# Nanobody mutations against mouse transcriptional adaptor 2-like

The binder covers a mostly helical surface of mouse transcriptional adaptor 2-like, along with parts of the adjoining loops. This patch mixes small and hydrophobic side chains with charged ones. The binder is a 126-residue nanobody. All structures and binding effects here are computed predictions, and none is measured in a laboratory.

Target sequence: GSSGSSGIDSGLSPSVLMASNSGRRSAPPLNLTGLPGTEKLNEKEKELCQVVRLVPGAYLEYKSALLNECHKQGGLRLAQARALIKIDVNKTRKIYDFLIREGYITKA

Starting nanobody: EVQLLESGGGLVQAGDSLRLSCAASGRTSSILVMGWFRQAPGKEREFVAAIGWIAGYTYYADSVKGRFTISRDNAKNTVYLQMNSLKPEDTAIYYCAAGAMFPDDGVPTEGTFNYWGQGTQVTVSS

Predicted starting complex, target first:
Amino acid sequence: GSSGSSGIDSGLSPSVLMASNSGRRSAPPLNLTGLPGTEKLNEKEKELCQVVRLVPGAYLEYKSALLNECHKQGGLRLAQARALIKIDVNKTRKIYDFLIREGYITKA
Amino acid sequence: EVQLLESGGGLVQAGDSLRLSCAASGRTSSILVMGWFRQAPGKEREFVAAIGWIAGYTYYADSVKGRFTISRDNAKNTVYLQMNSLKPEDTAIYYCAAGAMFPDDGVPTEGTFNYWGQGTQVTVSS
């Protein structure tokens, strides 16, 4: 597809869905080639964007917004992350869990 | 409420440059994207450029790529549009816009933006 947009994808995870919804699988990982912002991602962030299907620029905006809020209040709850970036709740959870796991933010 | 105030419009000749500014005031802490749209007489308003407010990534309509540059000054809550190599086709009212959510597919549309300025006229004569 010419647009390369991943926002129309039905799933956020790899095809573990066959146990939950008759084996229909999510769209393939997003191809980051040529997308602005890719050069600022480390390898784990590239994997996240590919799997969750986020353009790098959007991910970087969300990461920065969540980091800023976390620093203001000394931690961040998932509900607060969902209120800030207001995209698909499953994508938000994956971003939040990743940022926690990688040490960018801390749980409140 | 967010208020947007554009400035810098005017009359120039083809080939000239012009810089537009847009200052945001009010409850600006929720802004995640700012951008510019334009409307020529008798035409629908069209996207020109947008910038992510925190990370600073930029997006441009194909018709302006390479000629226009969007930038921001976070300390002043201000976004700029540097317009080089202006053409008569760039004649329009230019509107500043701001939104509280950056789209996850990176494609800003009018629906991305919640707040709009009053517009500033840019006229490019041949």

Numbering runs sequentially along each chain and follows no antibody scheme. In the starting design, which is the first running best, CDR2 residues I54, A55 and G56 make backbone hydrogen bonds to target E61, and binder Y57 lies against target P36, G37, G57 and L60. In CDR3, M101 rests on target K86, F102 on target A58, E61 and Y62, and D104 pairs with target K91. Every mutation is made in the binder.

Mutant 1. D to E at position 104 seems not to matter for predicted binding. Both acids make backbone hydrogen bonds to target V55 and Y62, lie against Y62 and form a salt bridge with target K91. The longer glutamate adds packing against target I87 and K91, to no evident benefit. D104 stays.

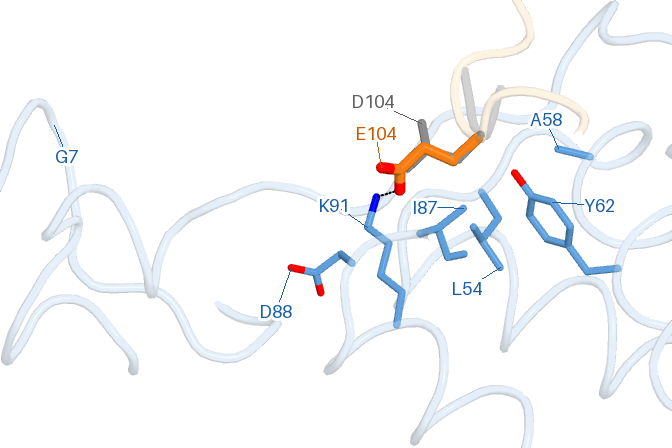
D to E at position 104 near target Y62, I87 and K91, with the old side chain gray, the new one orange and target residues blue. In every panel, a dashed line is a polar contact in that particular model; the text goes by what most predictions agree on, which may be fewer bonds.

Mutant 2. G to N at position 56 gives what is predicted to be a worse binder. G56 makes a backbone hydrogen bond to target E61, whereas the mutant cannot be placed reliably on the target. Glycine allows backbone angles that other residues resist, and this CDR2 turn may need them. G56 stays.

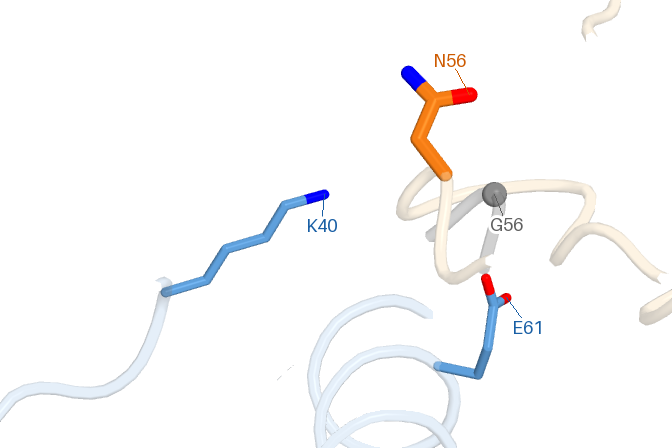
G to N at position 56, with target K40 and E61.

Mutant 3. With L to R at position 32 and D to Y at position 104, predicted affinity rises far above the running best. In CDR1, L32 only grazes target E61, A65 and L84, while R32 donates a hydrogen bond to the L84 backbone. Y104 keeps the backbone bonds to target V55 and Y62 and the packing against Y62, and trades the salt bridge with target K91 for packing against that lysine. Either mutation or both could supply the gain, and both carry forward.

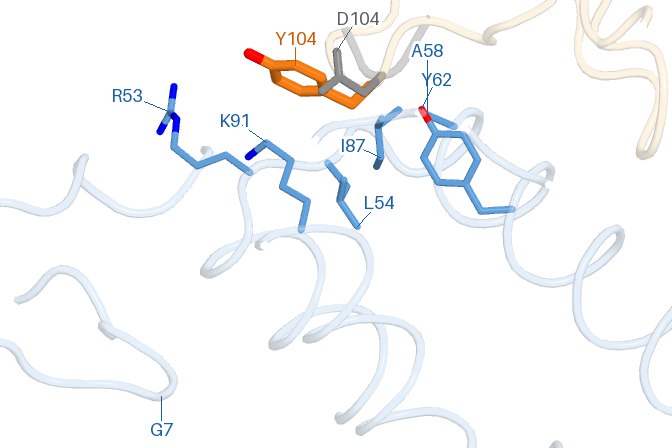
D to Y at position 104, with target A58, Y62, I87 and K91.

Mutant 4. Compared with the running best, the binder carrying Y to R at position 104 shows a large loss of computed affinity. The ring that lies against target Y62 and K91 is gone, and no dependable binding mode emerges. A positive charge beside that lysine is a plausible further cost. Y104 stays.

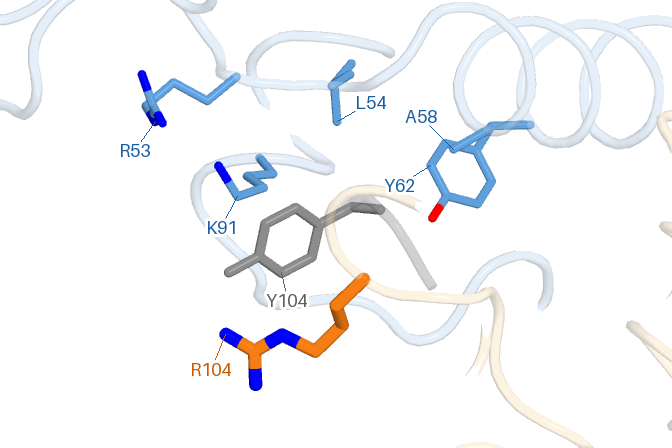
Y to R at position 104, overlaid on the earlier pose beside target Y62 and K91.

Mutant 5. R to M at position 32 with M to L at position 101 seems to hurt predicted binding. The nanobody sits differently: M32 meets target G57 in place of the arginine's bond to target L84, and L101 just brushes target K40, whereas M101 rests on target K86 and I87. Methionine cannot replace that hydrogen bond, but the two effects are not separated. Neither mutation is kept.

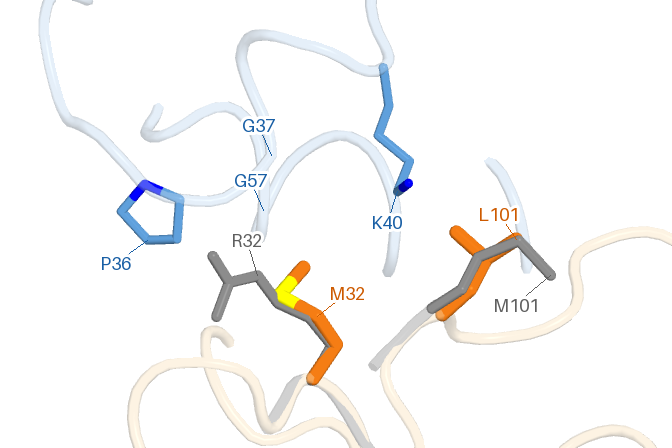
R to M at position 32 and M to L at position 101, with the old binder overlaid on the new pose near target K40 and G57.

Mutant 6. R to F at position 32 is expected to make a much worse binder. The phenyl ring has no donor for the backbone of target L84, and the placement of the nanobody becomes uncertain. The lost bond, the rigid bulk or both may be responsible. R32 stays.

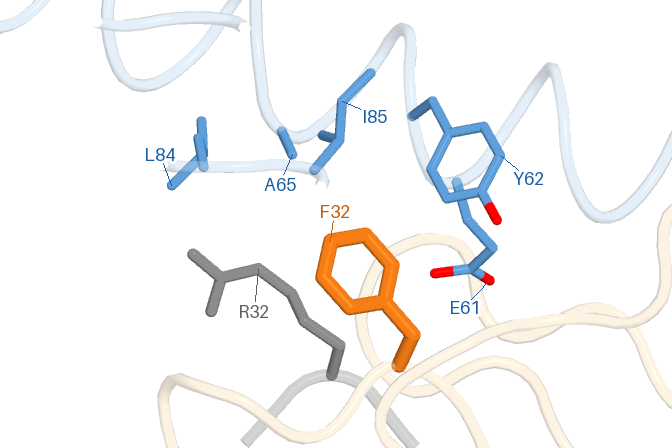
R to F at position 32, with target E61, A65, L84 and I85.

Mutant 7. With M to V at position 101, modelled affinity climbs above the running best. M101 touches target K86 and I87, and V101 touches only K86, so the contacts do not explain the gain. A short, branched side chain may help hold CDR3 in shape. V101 carries forward.

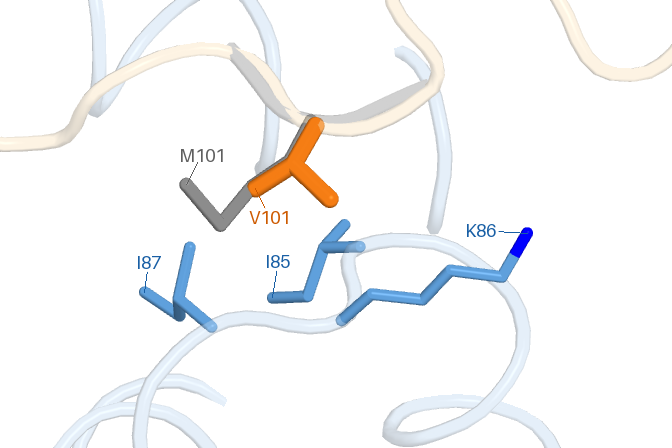
M to V at position 101, with target I85, K86 and I87.

Mutant 8. Relative to the running best, Y to D at position 57 brings a large predicted loss of affinity. Binder Y57 covers target P36 and G57 and makes a backbone hydrogen bond to target E61. The aspartate mutant has no trustworthy pose, perhaps because this version of the binder relies on the ring's packing. Y57 stays.

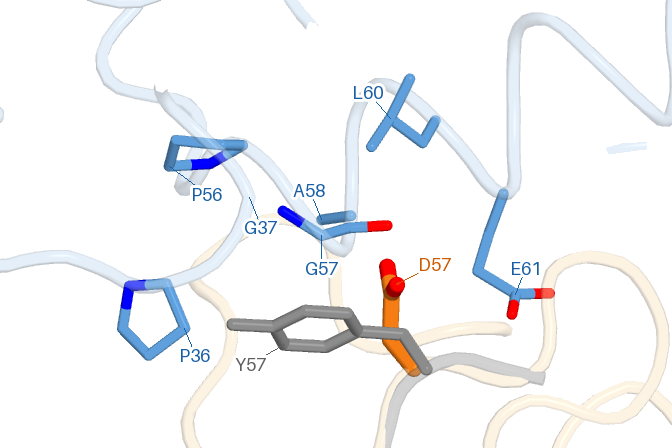
Y to D at position 57, overlaid on the earlier pose near target P36, G57 and E61.

Mutant 9. I to Y at position 54 with D to Y at position 105 appears to hurt computed binding badly. Binder I54 fits against target S64 and A65 and bonds through its backbone to target E61, while binder D105 hardly reaches target V55. The mutant settles into no clear position. A large ring at 54 may crowd the helix, though either tyrosine could be at fault. Both are dropped.

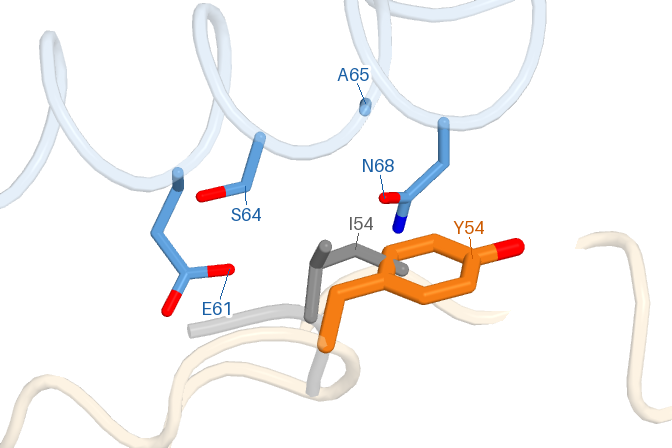
I to Y at position 54, overlaid on the earlier pose near target E61, S64 and A65.

Mutant 10. R to I at position 32 is predicted to give a much worse binder. Isoleucine cannot make the side-chain bond to target L84, and the complex is poorly defined. This second hydrophobic single substitution supports a role for arginine's polar tip, although the starting design holds a pose with leucine here. R32 stays.

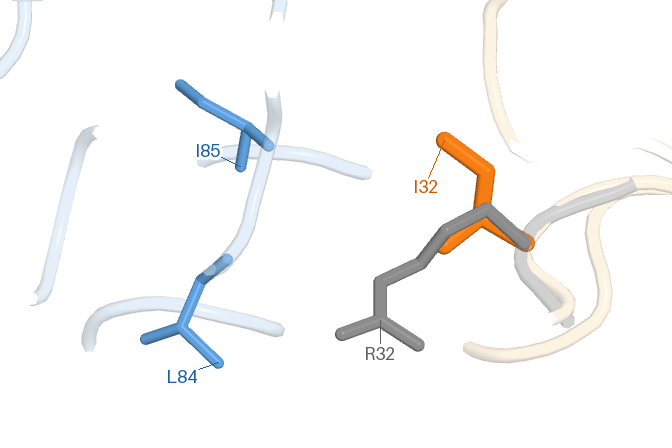
R to I at position 32, overlaid on the earlier pose beside target L84 and I85.

Mutant 11. With G to K at position 52 and F to L at position 102, expected affinity sinks far below the running best. Binder G52 sits at the edge of contact with target E61, and binder F102 lies across target A58 and E61 with a backbone bond to target Y62. No reliable complex remains. Lysine may lack room, or leucine may fail to replace the flat ring. Neither is kept.

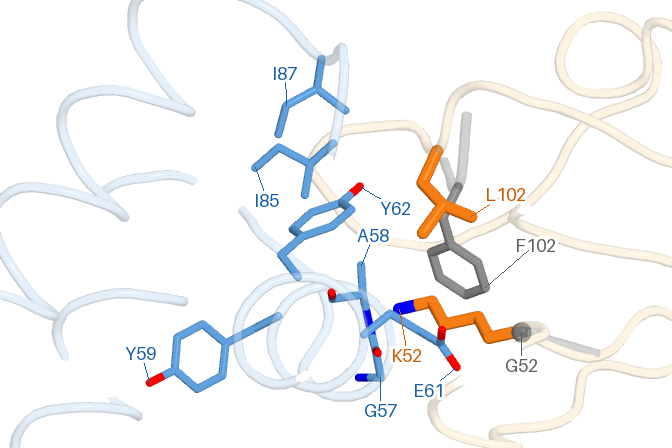
G to K at position 52 and F to L at position 102, overlaid on the earlier pose near target A58, E61 and Y62.

Mutant 12. Against the running best, the binder carrying G to Q at position 56 shows a large drop in predicted affinity. The glycine's backbone bond to target E61 disappears, and Q56 finds no lasting partner. As with asparagine, the likely reading is that this turn accommodates a side chain poorly. G56 stays.

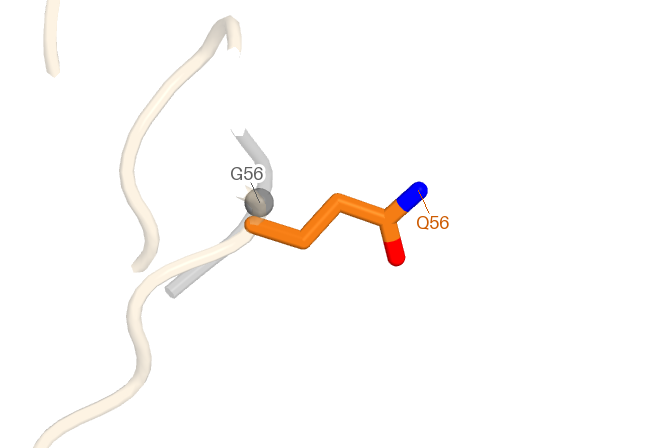
G to Q at position 56, with the old binder overlaid on the new pose.

Mutant 13. A to H at position 55 with V to F at position 101 seems to weaken modelled binding severely. Binder A55 both touches target E61 and bonds to it through the backbone, and binder V101 leans on target K86. With two larger side chains, the nanobody has no well-defined placement. Crowding at either site could account for this, and both mutations are dropped.

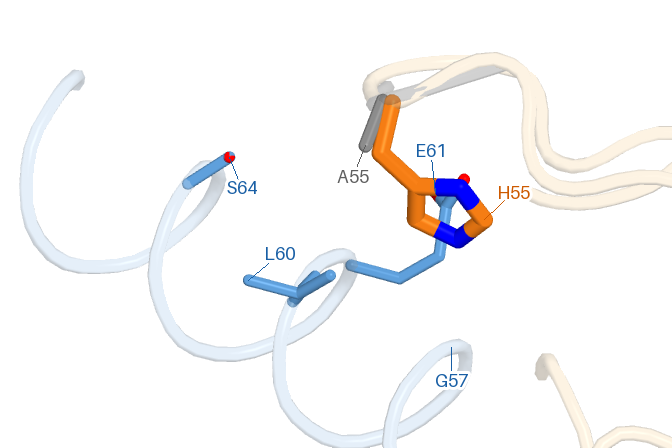
A to H at position 55, overlaid on the earlier pose near target L60, E61 and S64.

Mutant 14. Y to D at position 57 with P to I at position 108 yields a far better binder in the prediction. D57 gives up the tyrosine's contacts with target P36, G57 and E61 and forms a salt bridge with target K40. Position 108, in CDR3, makes no persistent target contact as either residue. The same aspartate alone is very costly in mutant 8, so its effect appears to depend on position 108. Both mutations carry forward.

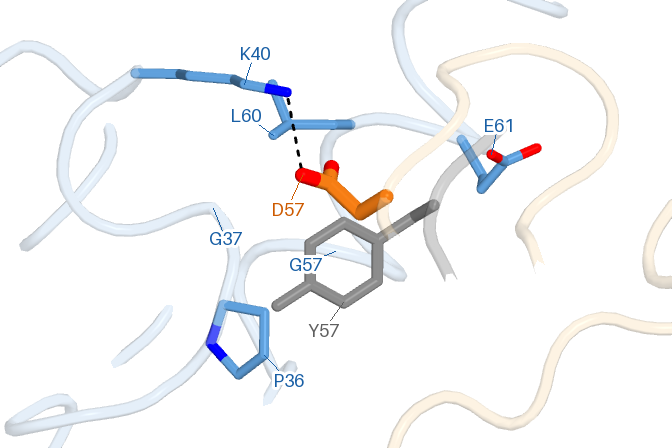
Y to D at position 57, with target P36, K40, G57 and E61.

Mutant 15. With Y to W at position 59, computed affinity falls below the running best. In CDR2, Y59 rests against target P36, whereas W59 meets target G57. Aromatic rings often stack well on proline, and the larger indole may not fit the same arrangement. Y59 stays.

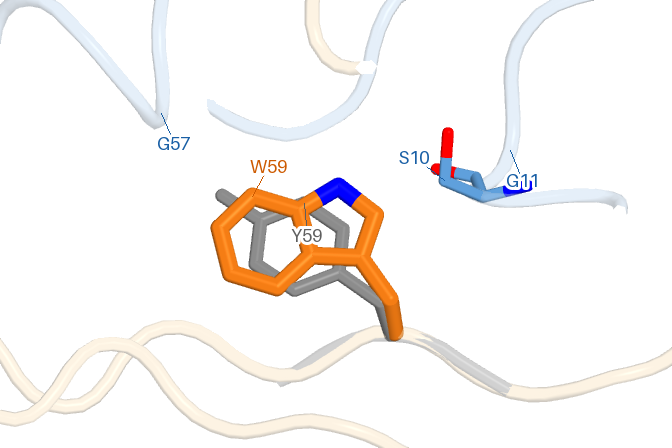
Y to W at position 59, with the old binder overlaid on the new pose near target S10, G11 and G57.

Mutant 16. Compared with the running best, D to Y at position 57 leaves predicted affinity about the same. Packing against target G37, K40 and L60 replaces the salt bridge to K40. This mutant differs from mutant 7 only by I108, yet roughly matches mutant 14, which points to I108 as the main source of that gain. Contacts do not explain why, though an effect on CDR3 shape is possible. D57 stays.

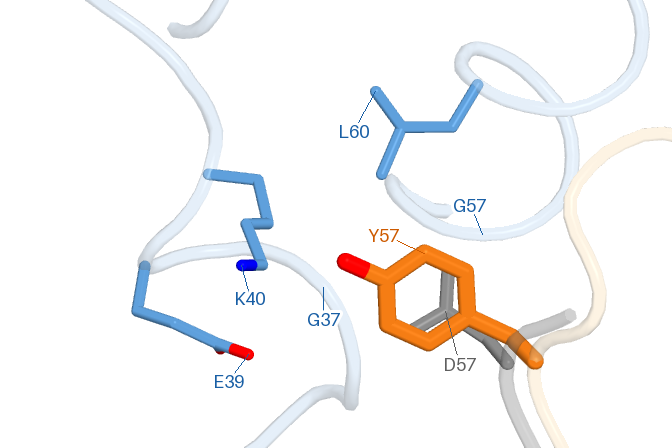
D to Y at position 57, with target G37, K40 and L60.

Mutant 17. I to L at position 54 seems to help predicted binding. Both isomers make the backbone bond to target E61 and sit against target S64 and A65, and nearby, binder D57 gains contact with target G57. Moving the branch away from the backbone may let CDR2 settle more comfortably on the helix. L54 carries forward.

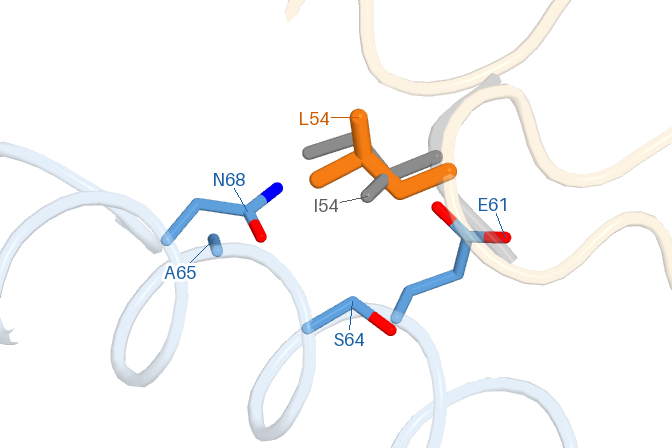
I to L at position 54, with target E61, S64, A65 and N68.

Mutant 18. Y to N at position 104 with D to L at position 105 is expected to give a much worse binder, and its pose is unresolved. Y104 lies against target Y62 and K91, while D105 only skims target V55. Losing the ring is a plausible cause, but replacing a charge with leucine could also disturb the loop. Neither is kept.

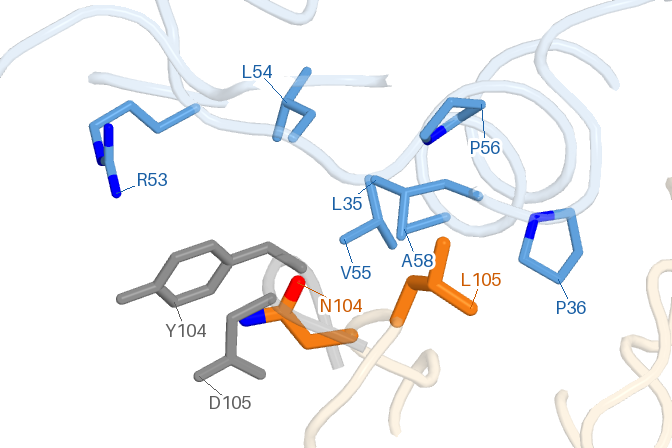
Y to N at position 104 and D to L at position 105, overlaid on the earlier pose near target R53, L54 and V55.

Mutant 19. With P to L at position 103 and Y to D at position 104, predicted affinity drops far below the running best. P103 lightly touches target V55, A58 and Y62, and may set up the backbone bonds that Y104 makes to V55 and Y62. The mutant cannot be positioned with confidence. Aspartate at 104 supports a pose in the starting design, so the lost proline may matter alongside the lost ring. Both mutations are dropped.

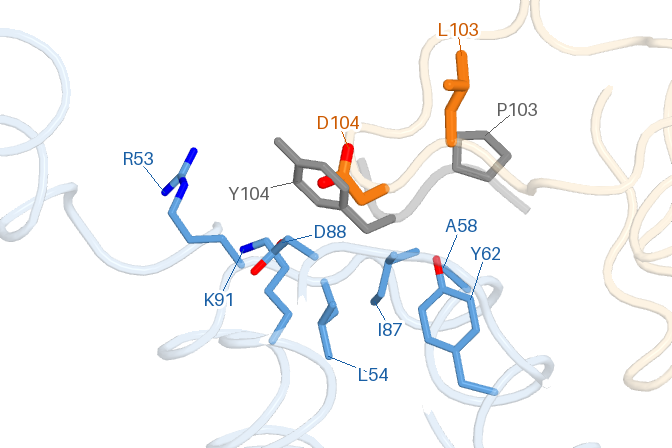
P to L at position 103 and Y to D at position 104, overlaid on the earlier pose near target A58, Y62 and K91.

The overall best is mutant 17, which differs from the start by R32, L54, D57, V101, Y104 and I108. It is predicted to bind far better than the starting design, and its interface is modelled with confidence.

Final nanobody: EVQLLESGGGLVQAGDSLRLSCAASGRTSSIRVMGWFRQAPGKEREFVAAIGWLAGDTYYADSVKGRFTISRDNAKNTVYLQMNSLKPEDTAIYYCAAGAVFPYDGVITEGTFNYWGQGTQVTVSS

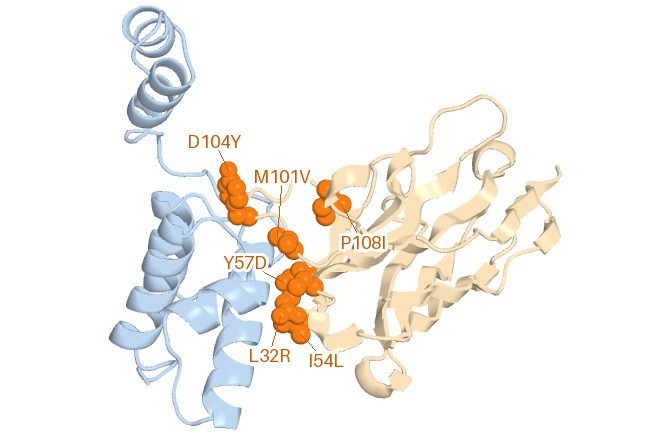
The whole final complex, with the target pale blue, the binder pale orange and side chains that differ from the start as orange spheres.

The predictions favor a binder that holds this target largely through backbone hydrogen bonds: from binder W53, L54 and A55 to target E61, from binder F102 and Y104 to target Y62, and from binder Y104 to target V55. In CDR2 they favor leucine at 54 against target S64 and A65, glycine at 56, and tyrosine at 59 against target P36. With I108 present, binder position 57 accepts either tyrosine or aspartate, the latter pairing with target K40 despite the like charge of target E39 nearby.

Elsewhere, the predictions favor arginine at 32 to reach the backbone of target L84, compact valine at 101 against target K86, and isoleucine at 108, which appears to act indirectly. The best design also has aromatic rings at 102 and 104, though their separate contributions are less certain. The predictions argue against hydrophobic replacements for R32, amide side chains at 56, tryptophan at 59, arginine at 104, and aspartate at 57 while 108 is still proline. Added bulk at 52, 54, 55, 101 or 105 and replacement of P103 or F102 also look unfavorable, but that evidence comes only from paired mutations.